# Reshaping a minibinder against ribosomal protein uL15

A lone tyrosine, the only aromatic residue of the site, sat in a loop of the target, eukaryotic large ribosomal subunit protein uL15. The site also offered nonpolar strand residues, other loops and a helix bearing both kinds of charge.

Target sequence: MRVFHLNKNHYYCPTVNVDRLWSLVPEKIKEQATPTKAPVIDCVKAGYFKVLGKGLLPKQPLIVKAKYFSREAENKIKAAGGACILVAYAAIC

Starting 63-residue binder: YYRKHMTKKEAEKIANNYVKNVKKIAKELVKKAGNGDKKAIKEAKDGIRQARDIAKDIIKSVQ

Structure prediction before any mutation:
């Protein structure tokens, strides 16, 4: 018997959009950010595996670590002057 | 649709572009602050150091 798409609902893959990334950065770290020193946020440690591109990302460089990035999220992070770092954990998504 | 993997060549390009962008910003920071502003010079040097460490992490992420 074929079961429609339900297996995809088994995957634990918390997502966060680019408009929330800065909220994950501790305020102390935000205060230390300069145009030449971007904060680094490890989304996996914050409980998110995938970064999606919904919303507005401020034009302040931010270094983002995650298992997955959507194309839109990657484009927005790079446009802000930051970078995307892929962390190689066991793939769940 | 989602980027799970990138080639070593792609990672090197991203890493090099990031370092290049930070160096550009660092030059402008020192120029705007003036050559005698030791705090600005230190921040520029620290930023370039961070950028090189980030570049290493980007390249390492695909190994």
């Amino acid at each position: 018997m074929r079961v429609f798409h339900l297996n995809k609902n088994h995957y634990y893959c918390p997502t966060v959009n680019v408009d929330r990334l800065w909220s994950l950065v501790p305020e102390k770290i935000k205060e230390q950010a300069t145009p030449t020193k971007a904060p680094v946020i490890d989304c996996v440690k914050a409980g998110y595996f995938k970064v999606l591109g919904k919303g507005l990302l401020p034009k302040q460089p931010l270094i983002v670590k995650a298992k997955y990035f959507s194309r839109e999220a990657e484009n927005k992070i790079k446009a802000a002057g930051g970078a995307c770092i892929l962390v190689a954990y066991a793939a769940i998504c | 649709y989602y980027r799970k993997h990138m080639t070593k060549k792609e990672a090197e390009k991203i890493a090099n572009n990031y370092v290049k962008n930070v160096k550009k910003i660092a030059k402008e920071l020192v120029k705007k602050a003036g050559n005698g502003d030791k705090k600005a010079i230190k921040e520029a040097k620290d930023g370039i150091r961070q950028a090189r460490d980030i570049a290493k992490d980007i390249i390492k992420s695909v190994q």

Nothing here was measured: structures and affinity changes alike were predictions. Each step made swaps in the template, the best design up to that point.

## Step 1

The helix 2 swaps p.Ile54Tyr and p.Ile58Val were expected to reduce affinity sharply. Binder Ile54 had rested against target Ile63, and binder Ile58 against target Ile85. The variant could not be placed reliably, so crowding at one position and a gap at the other remained only a guess. The template was unchanged.

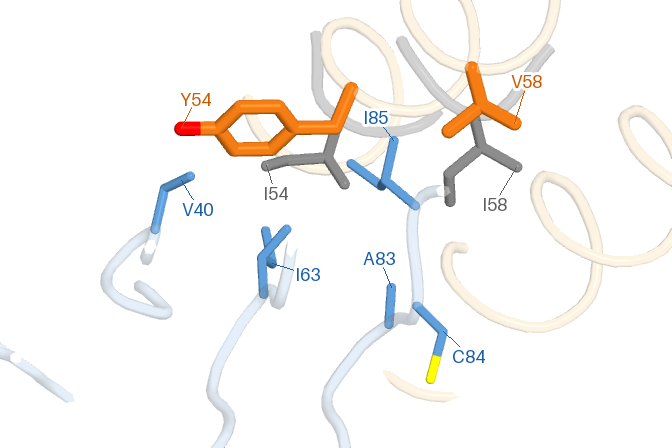
Binder swaps p.Ile54Tyr and p.Ile58Val, with old side chains gray, new ones orange, and target residues, including Ile63 and Ile85, blue. Only one of the repeated predictions is pictured each time, with dashes for its possible hydrogen bonds; the text goes by what most predictions agree on, which may be fewer bonds.

## Step 2

In helix 1, p.Ile14Glu and p.Ile25Arg were expected to enhance affinity greatly. Binder Ile14 had only grazed target Glu74, whereas glutamate formed a salt bridge with target Lys78, despite lying near the like-charged Glu74. Binder Arg25 traded packing on target Pro35 and Thr36 for hydrogen bonds to the backbone of Pro35 and Gly81. Either new polar attachment might have helped, and both swaps entered the template.

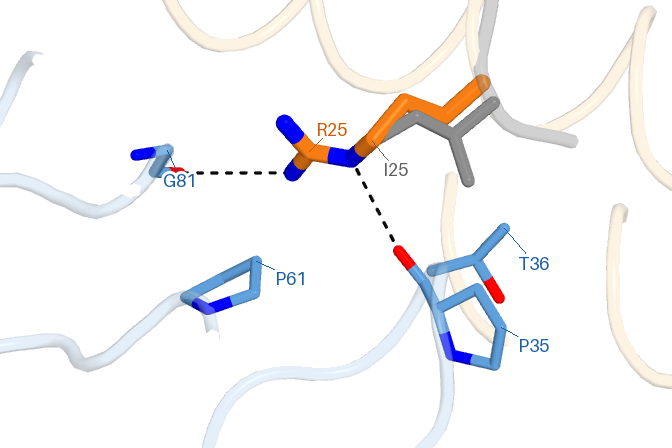
Binder swap p.Ile25Arg beside target Pro35, Thr36, Pro61 and Gly81.

## Step 3

Predicted affinity held about level with p.Glu14Gln and p.Arg25Phe. Binder Gln14 gave up the salt bridge but lay against target Lys78 and Ala83 and hydrogen-bonded to the Cys84 backbone. Binder Phe25 touched target Pro35 without arginine's hydrogen bonds, and the binder's N-terminal loop shed some contacts. Gains and losses may have cancelled; neither swap was kept.

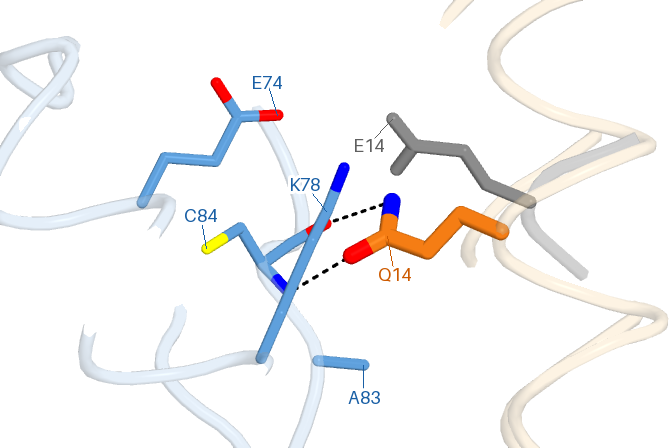
Binder swap p.Glu14Gln beside target Glu74, Lys78, Ala83 and Cys84.

## Step 4

The loop swaps p.Tyr2Glu and p.Met6Val were expected to leave affinity much the same. Binder Tyr2 had leaned on target Lys50 and Leu52, while glutamate merely brushed Arg71. Binder Val6 preserved methionine's contact with target Leu86. Binder Arg3 lost its hold on target Phe69 and Glu74, perhaps offset by new helix 2 packing on target Ile85. The template stood.

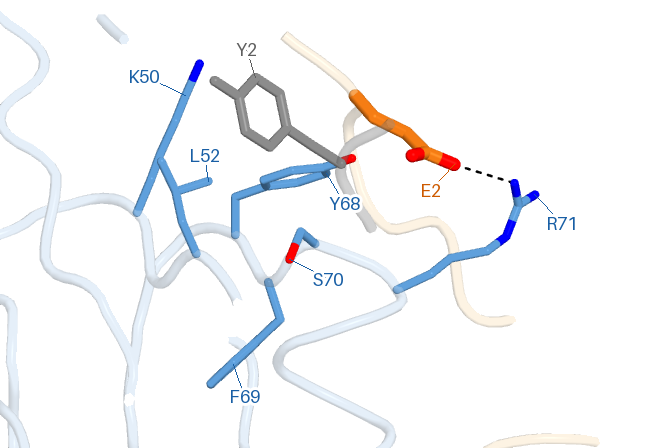
Binder swap p.Tyr2Glu with target Lys50, Leu52 and Arg71.

## Step 5

Together, p.Tyr2Ala and p.Arg3Glu were expected to reduce affinity and were dropped. Tyrosine's packing disappeared, as did binder Arg3's salt bridge with target Glu74 and its backbone hydrogen bond with Phe69. Both new loop residues scarcely reached target Tyr68. Similar losses had been tolerated in step 4, so the charge reversal itself may have mattered.

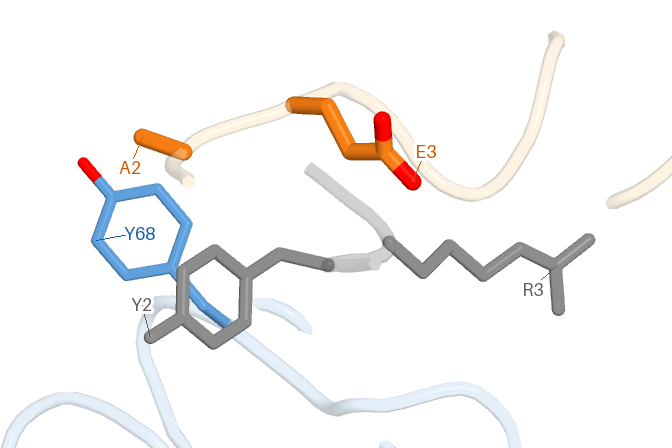
Binder swaps p.Arg3Glu and p.Tyr2Ala near target Tyr68, with the old binder laid onto the new pose.

## Step 6

No real change in affinity was expected from p.Tyr2Trp and p.Leu29Gln. The ring at binder position 2 moved from target Lys50 and Leu52 to Tyr68. In helix 1, binder Gln29 met target Pro35, where leucine had skimmed Thr36. These contacts seemed to offer no net advantage, and neither swap was retained.

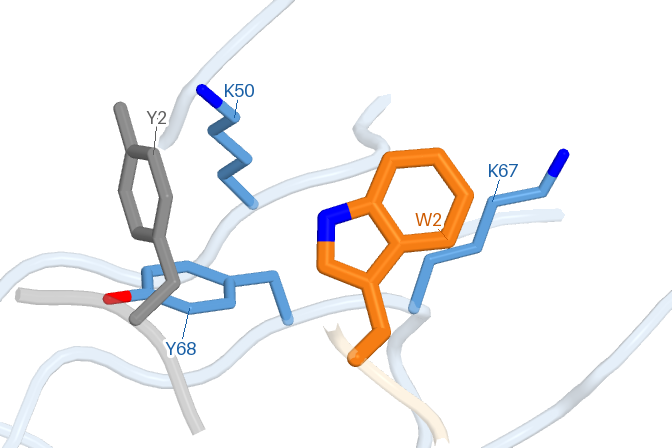
Binder swap p.Tyr2Trp near target Lys50, Lys67 and Tyr68, with the old binder laid onto the new pose.

## Step 7

With p.Lys4Leu and p.Asp46Asn, predicted affinity stayed about the same. In the binder's loop, Leu4 rested on target Tyr68 as lysine had, while neither residue at position 46 of helix 2 engaged the target steadily. The template was left alone.

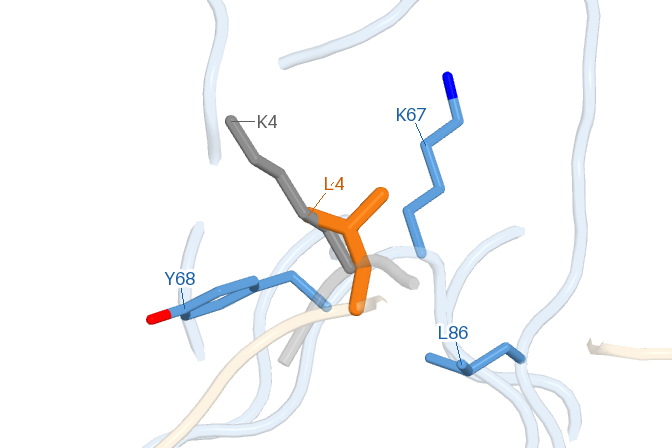
Binder swap p.Lys4Leu beside target Lys67, Tyr68 and Leu86.

## Step 8

The swaps p.Lys4Tyr and p.Tyr18Met were expected to reduce affinity severely and were discarded. Binder Lys4 had touched target Tyr68, and binder Tyr18, in helix 1, had covered target Ile63, Gly82 and Ala83. No dependable pose emerged for the variant. A flat ring suits a surface of such small residues, making its loss the likelier cause, though the swaps were never separated.

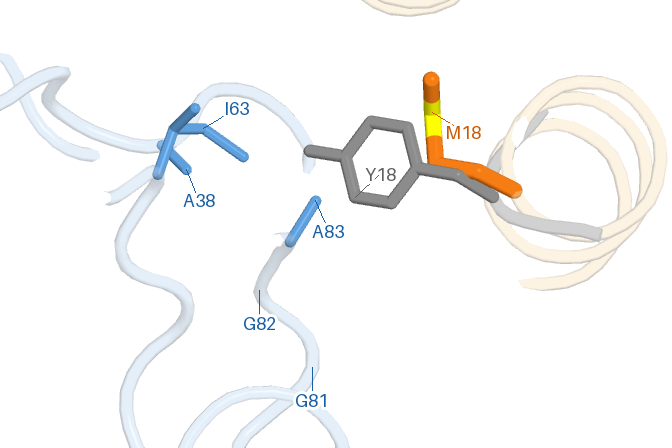
Binder swap p.Tyr18Met near target Ile63, Gly82 and Ala83, with the variant laid onto the earlier design's pose.

## Step 9

Introducing p.Tyr1His and p.Gln50His was expected to enhance affinity. Binder His1 made a backbone-to-backbone hydrogen bond with target Arg71, which tyrosine had hardly touched. In helix 2, binder His50 kept glutamine's packing on target Lys37 and its hydrogen bond to the Ala38 backbone, and also pressed against Ala38. These gains apparently outweighed a lost hydrogen bond between binder Glu43 and target Thr36. Both swaps joined the template.

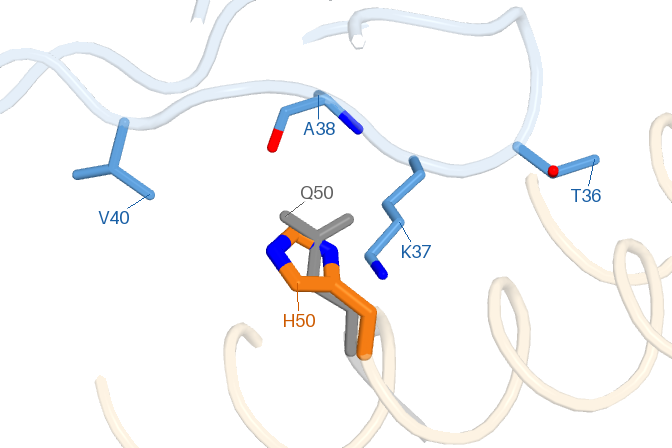
Binder swap p.Gln50His beside target Thr36, Lys37, Ala38 and Val40.

## Step 10

The pair p.Glu14Gln and p.Asp57Glu was expected to enhance affinity and was carried forward. Binder Gln14 again exchanged its salt bridge for packing on target Lys78 and Ala83 and a hydrogen bond to the Cys84 backbone. In helix 2, binder Asp57 had just grazed target Ile85; glutamate, one carbon longer, lay against it and formed a salt bridge with target Lys65. Binder Ser61 also met target Leu86, while the N-terminal loop lost backbone hydrogen bonds. Neither swap could be credited alone.

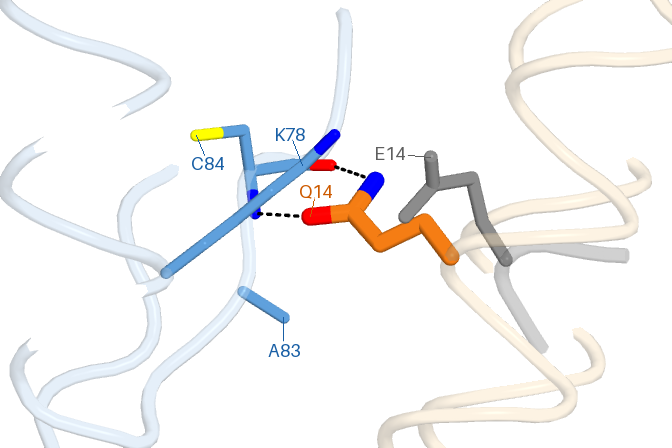
Binder swap p.Glu14Gln beside target Lys78, Ala83 and Cys84.

## Step 11

The helix 1 swaps p.Val22Ile and p.Ala26Val were expected to reduce affinity. Binder position 22 largely withdrew from target Thr36, while position 26 went from slight contact to packing there. Hydrogen bonds elsewhere were both gained and lost, so the contacts gave no clear explanation. The template remained.

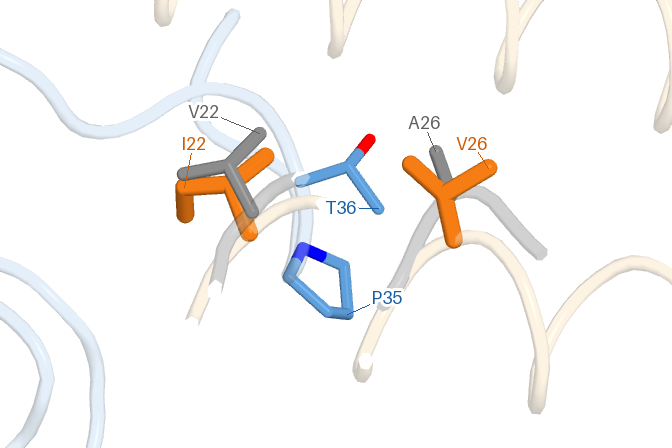
Binder swaps p.Val22Ile and p.Ala26Val beside target Pro35 and Thr36.

## Step 12

A large reduction in affinity was expected from p.Ile54Phe and p.Glu57Leu. Binder Phe54 kept contact with target Ile63 and added Val40, but binder Leu57 lost both the salt bridge to target Lys65 and the packing on Ile85. The missing charge, the ring's bulk or both may have been responsible. Neither swap was kept.

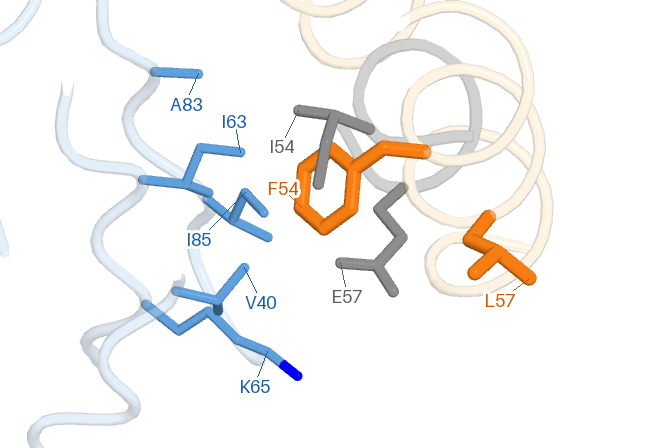
Binder swaps p.Ile54Phe and p.Glu57Leu with target Val40, Ile63, Lys65 and Ile85.

## Step 13

In helix 2, p.Gly47Gln and p.Glu57Gln were expected to reduce affinity greatly and were set aside. Uncharged binder Gln57 only skimmed target Lys65 and Ile85. Binder Gln47 pressed on target Thr36 and Lys37, which glycine had scarcely met, but binder Val22, Glu43 and His50 lost contacts there. The added side chain may have wedged that loop away.

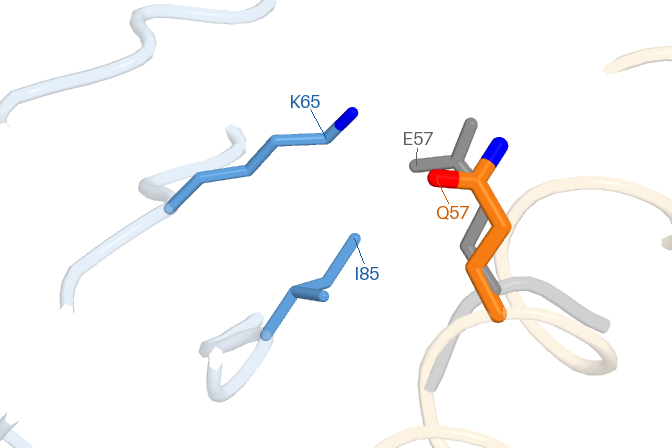
Binder swap p.Glu57Gln beside target Lys65 and Ile85.

## Step 14

Affinity was expected to fall steeply with p.Gln14Trp and p.His50Trp. Binder Trp14 still touched target Lys78 but lost Ala83 and the Cys84 hydrogen bond. Binder Trp50 spread beyond target Lys37 onto Ala38, Val40 and Ile63, while binder Val22 left target Thr36. Broader coverage apparently could not replace the earlier fit, and the template stood.

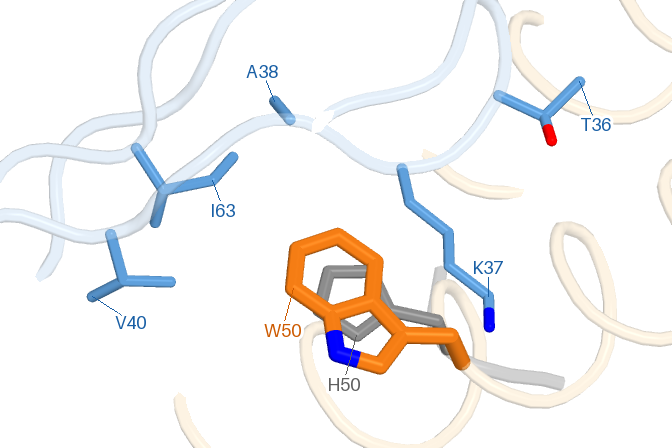
Binder swap p.His50Trp with target Lys37, Ala38, Val40 and Ile63.

## Step 15

Combining p.Gln14Trp with p.Ile54Asn was expected to reduce affinity drastically. The variant had no trustworthy pose to inspect. Plausibly, tryptophan forfeited glutamine's hydrogen bond to target Cys84, and polar asparagine suited target Ile63 less well than isoleucine had. Both swaps were dropped.

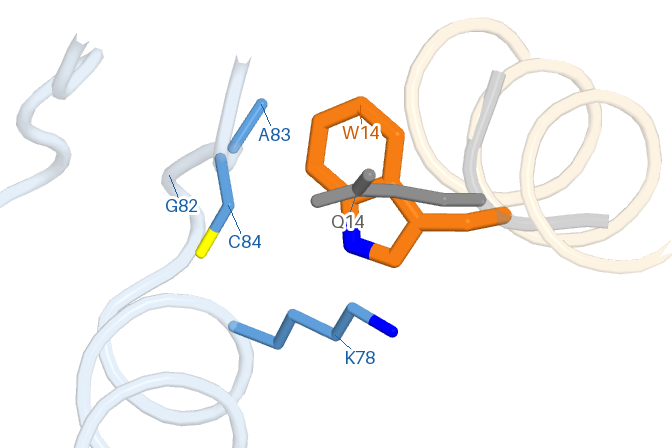
Binder swap p.Gln14Trp near target Lys78, Ala83 and Cys84, with the variant laid onto the earlier design's pose.

## Step 16

The swaps p.Gln14Thr and p.Glu57Asp were expected to reduce affinity strongly. Binder Thr14 lost the bond to target Cys84 and only brushed Lys78. Binder Asp57 kept its charge yet missed target Lys65 and hardly met Ile85. Both side chains were probably too short, and renewed contacts from the binder's N-terminal loop did not compensate. The template was unchanged.

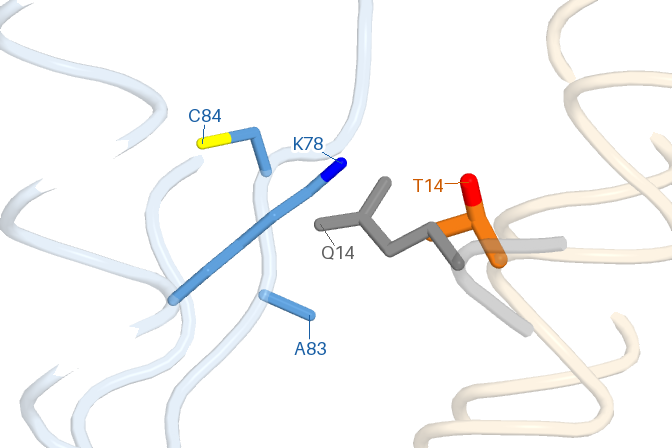
Binder swap p.Gln14Thr beside target Lys78, Ala83 and Cys84.

## Step 17

With p.Gln14Trp and p.Glu43Tyr, a large loss of affinity was expected. Of glutamine's partners, binder Trp14 retained only target Lys78. In helix 2, binder Tyr43 kept the backbone hydrogen bond to target Thr36 but lost glutamate's hydrogen bond and packing with Thr34. Either loss could have contributed, and neither swap was adopted.

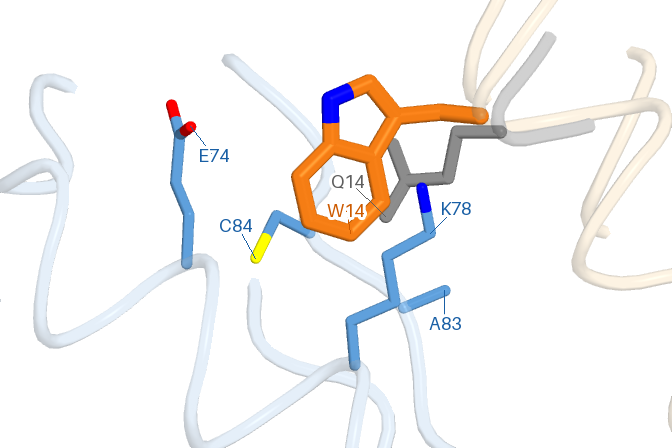
Binder swap p.Gln14Trp with target Glu74, Lys78, Ala83 and Cys84.

## The final design

The template from step 10 was the best overall, with predicted affinity far above that of the start. It carried p.Tyr1His, p.Ile14Gln, p.Ile25Arg, p.Gln50His and p.Asp57Glu.

Final sequence: HYRKHMTKKEAEKQANNYVKNVKKRAKELVKKAGNGDKKAIKEAKDGIRHARDIAKEIIKSVQ

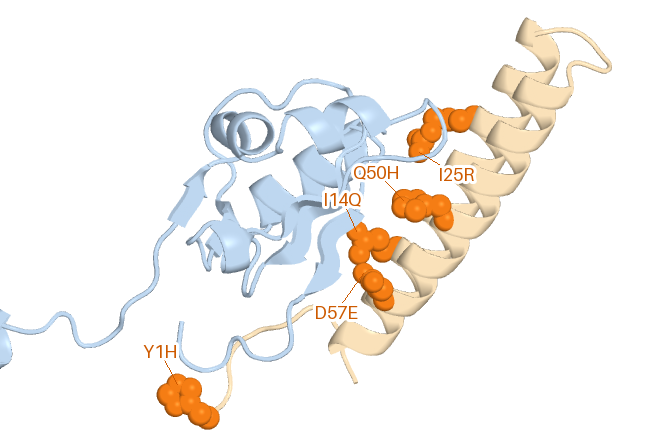
The final complex, with the target pale blue, the binder pale orange, and side chains differing from the start as orange spheres.

## What the predictions favored

The binder's two helices carried the modelled interface, though paired swaps left each position's role an inference. In helix 1, the predictions favored a long neutral amide at 14 to reach the target Cys84 backbone, an aromatic ring at 18 over target Ile63, Gly82 and Ala83, a compact valine at 22 against target Thr36, and a long hydrogen-bond donor at 25 for the target Pro35 backbone.

In helix 2, they favored glutamate at 43 beside target Thr34, a modest polar ring at 50 on target Lys37, and isoleucines at 54 and 58 against target Ile63 and Ile85. Position 57 did best with an acid long enough to reach target Lys65, while binder Ser61 rested on target Leu86.

The binder's N-terminal loop tolerated several swaps, though not the pair that reversed the charge at 3. The predictions disfavored designs that added bulk at 22 and 26, 47 or 54, put tryptophan at 14 or 50, removed the ring at 18, shortened 14 and 57, or neutralized 57.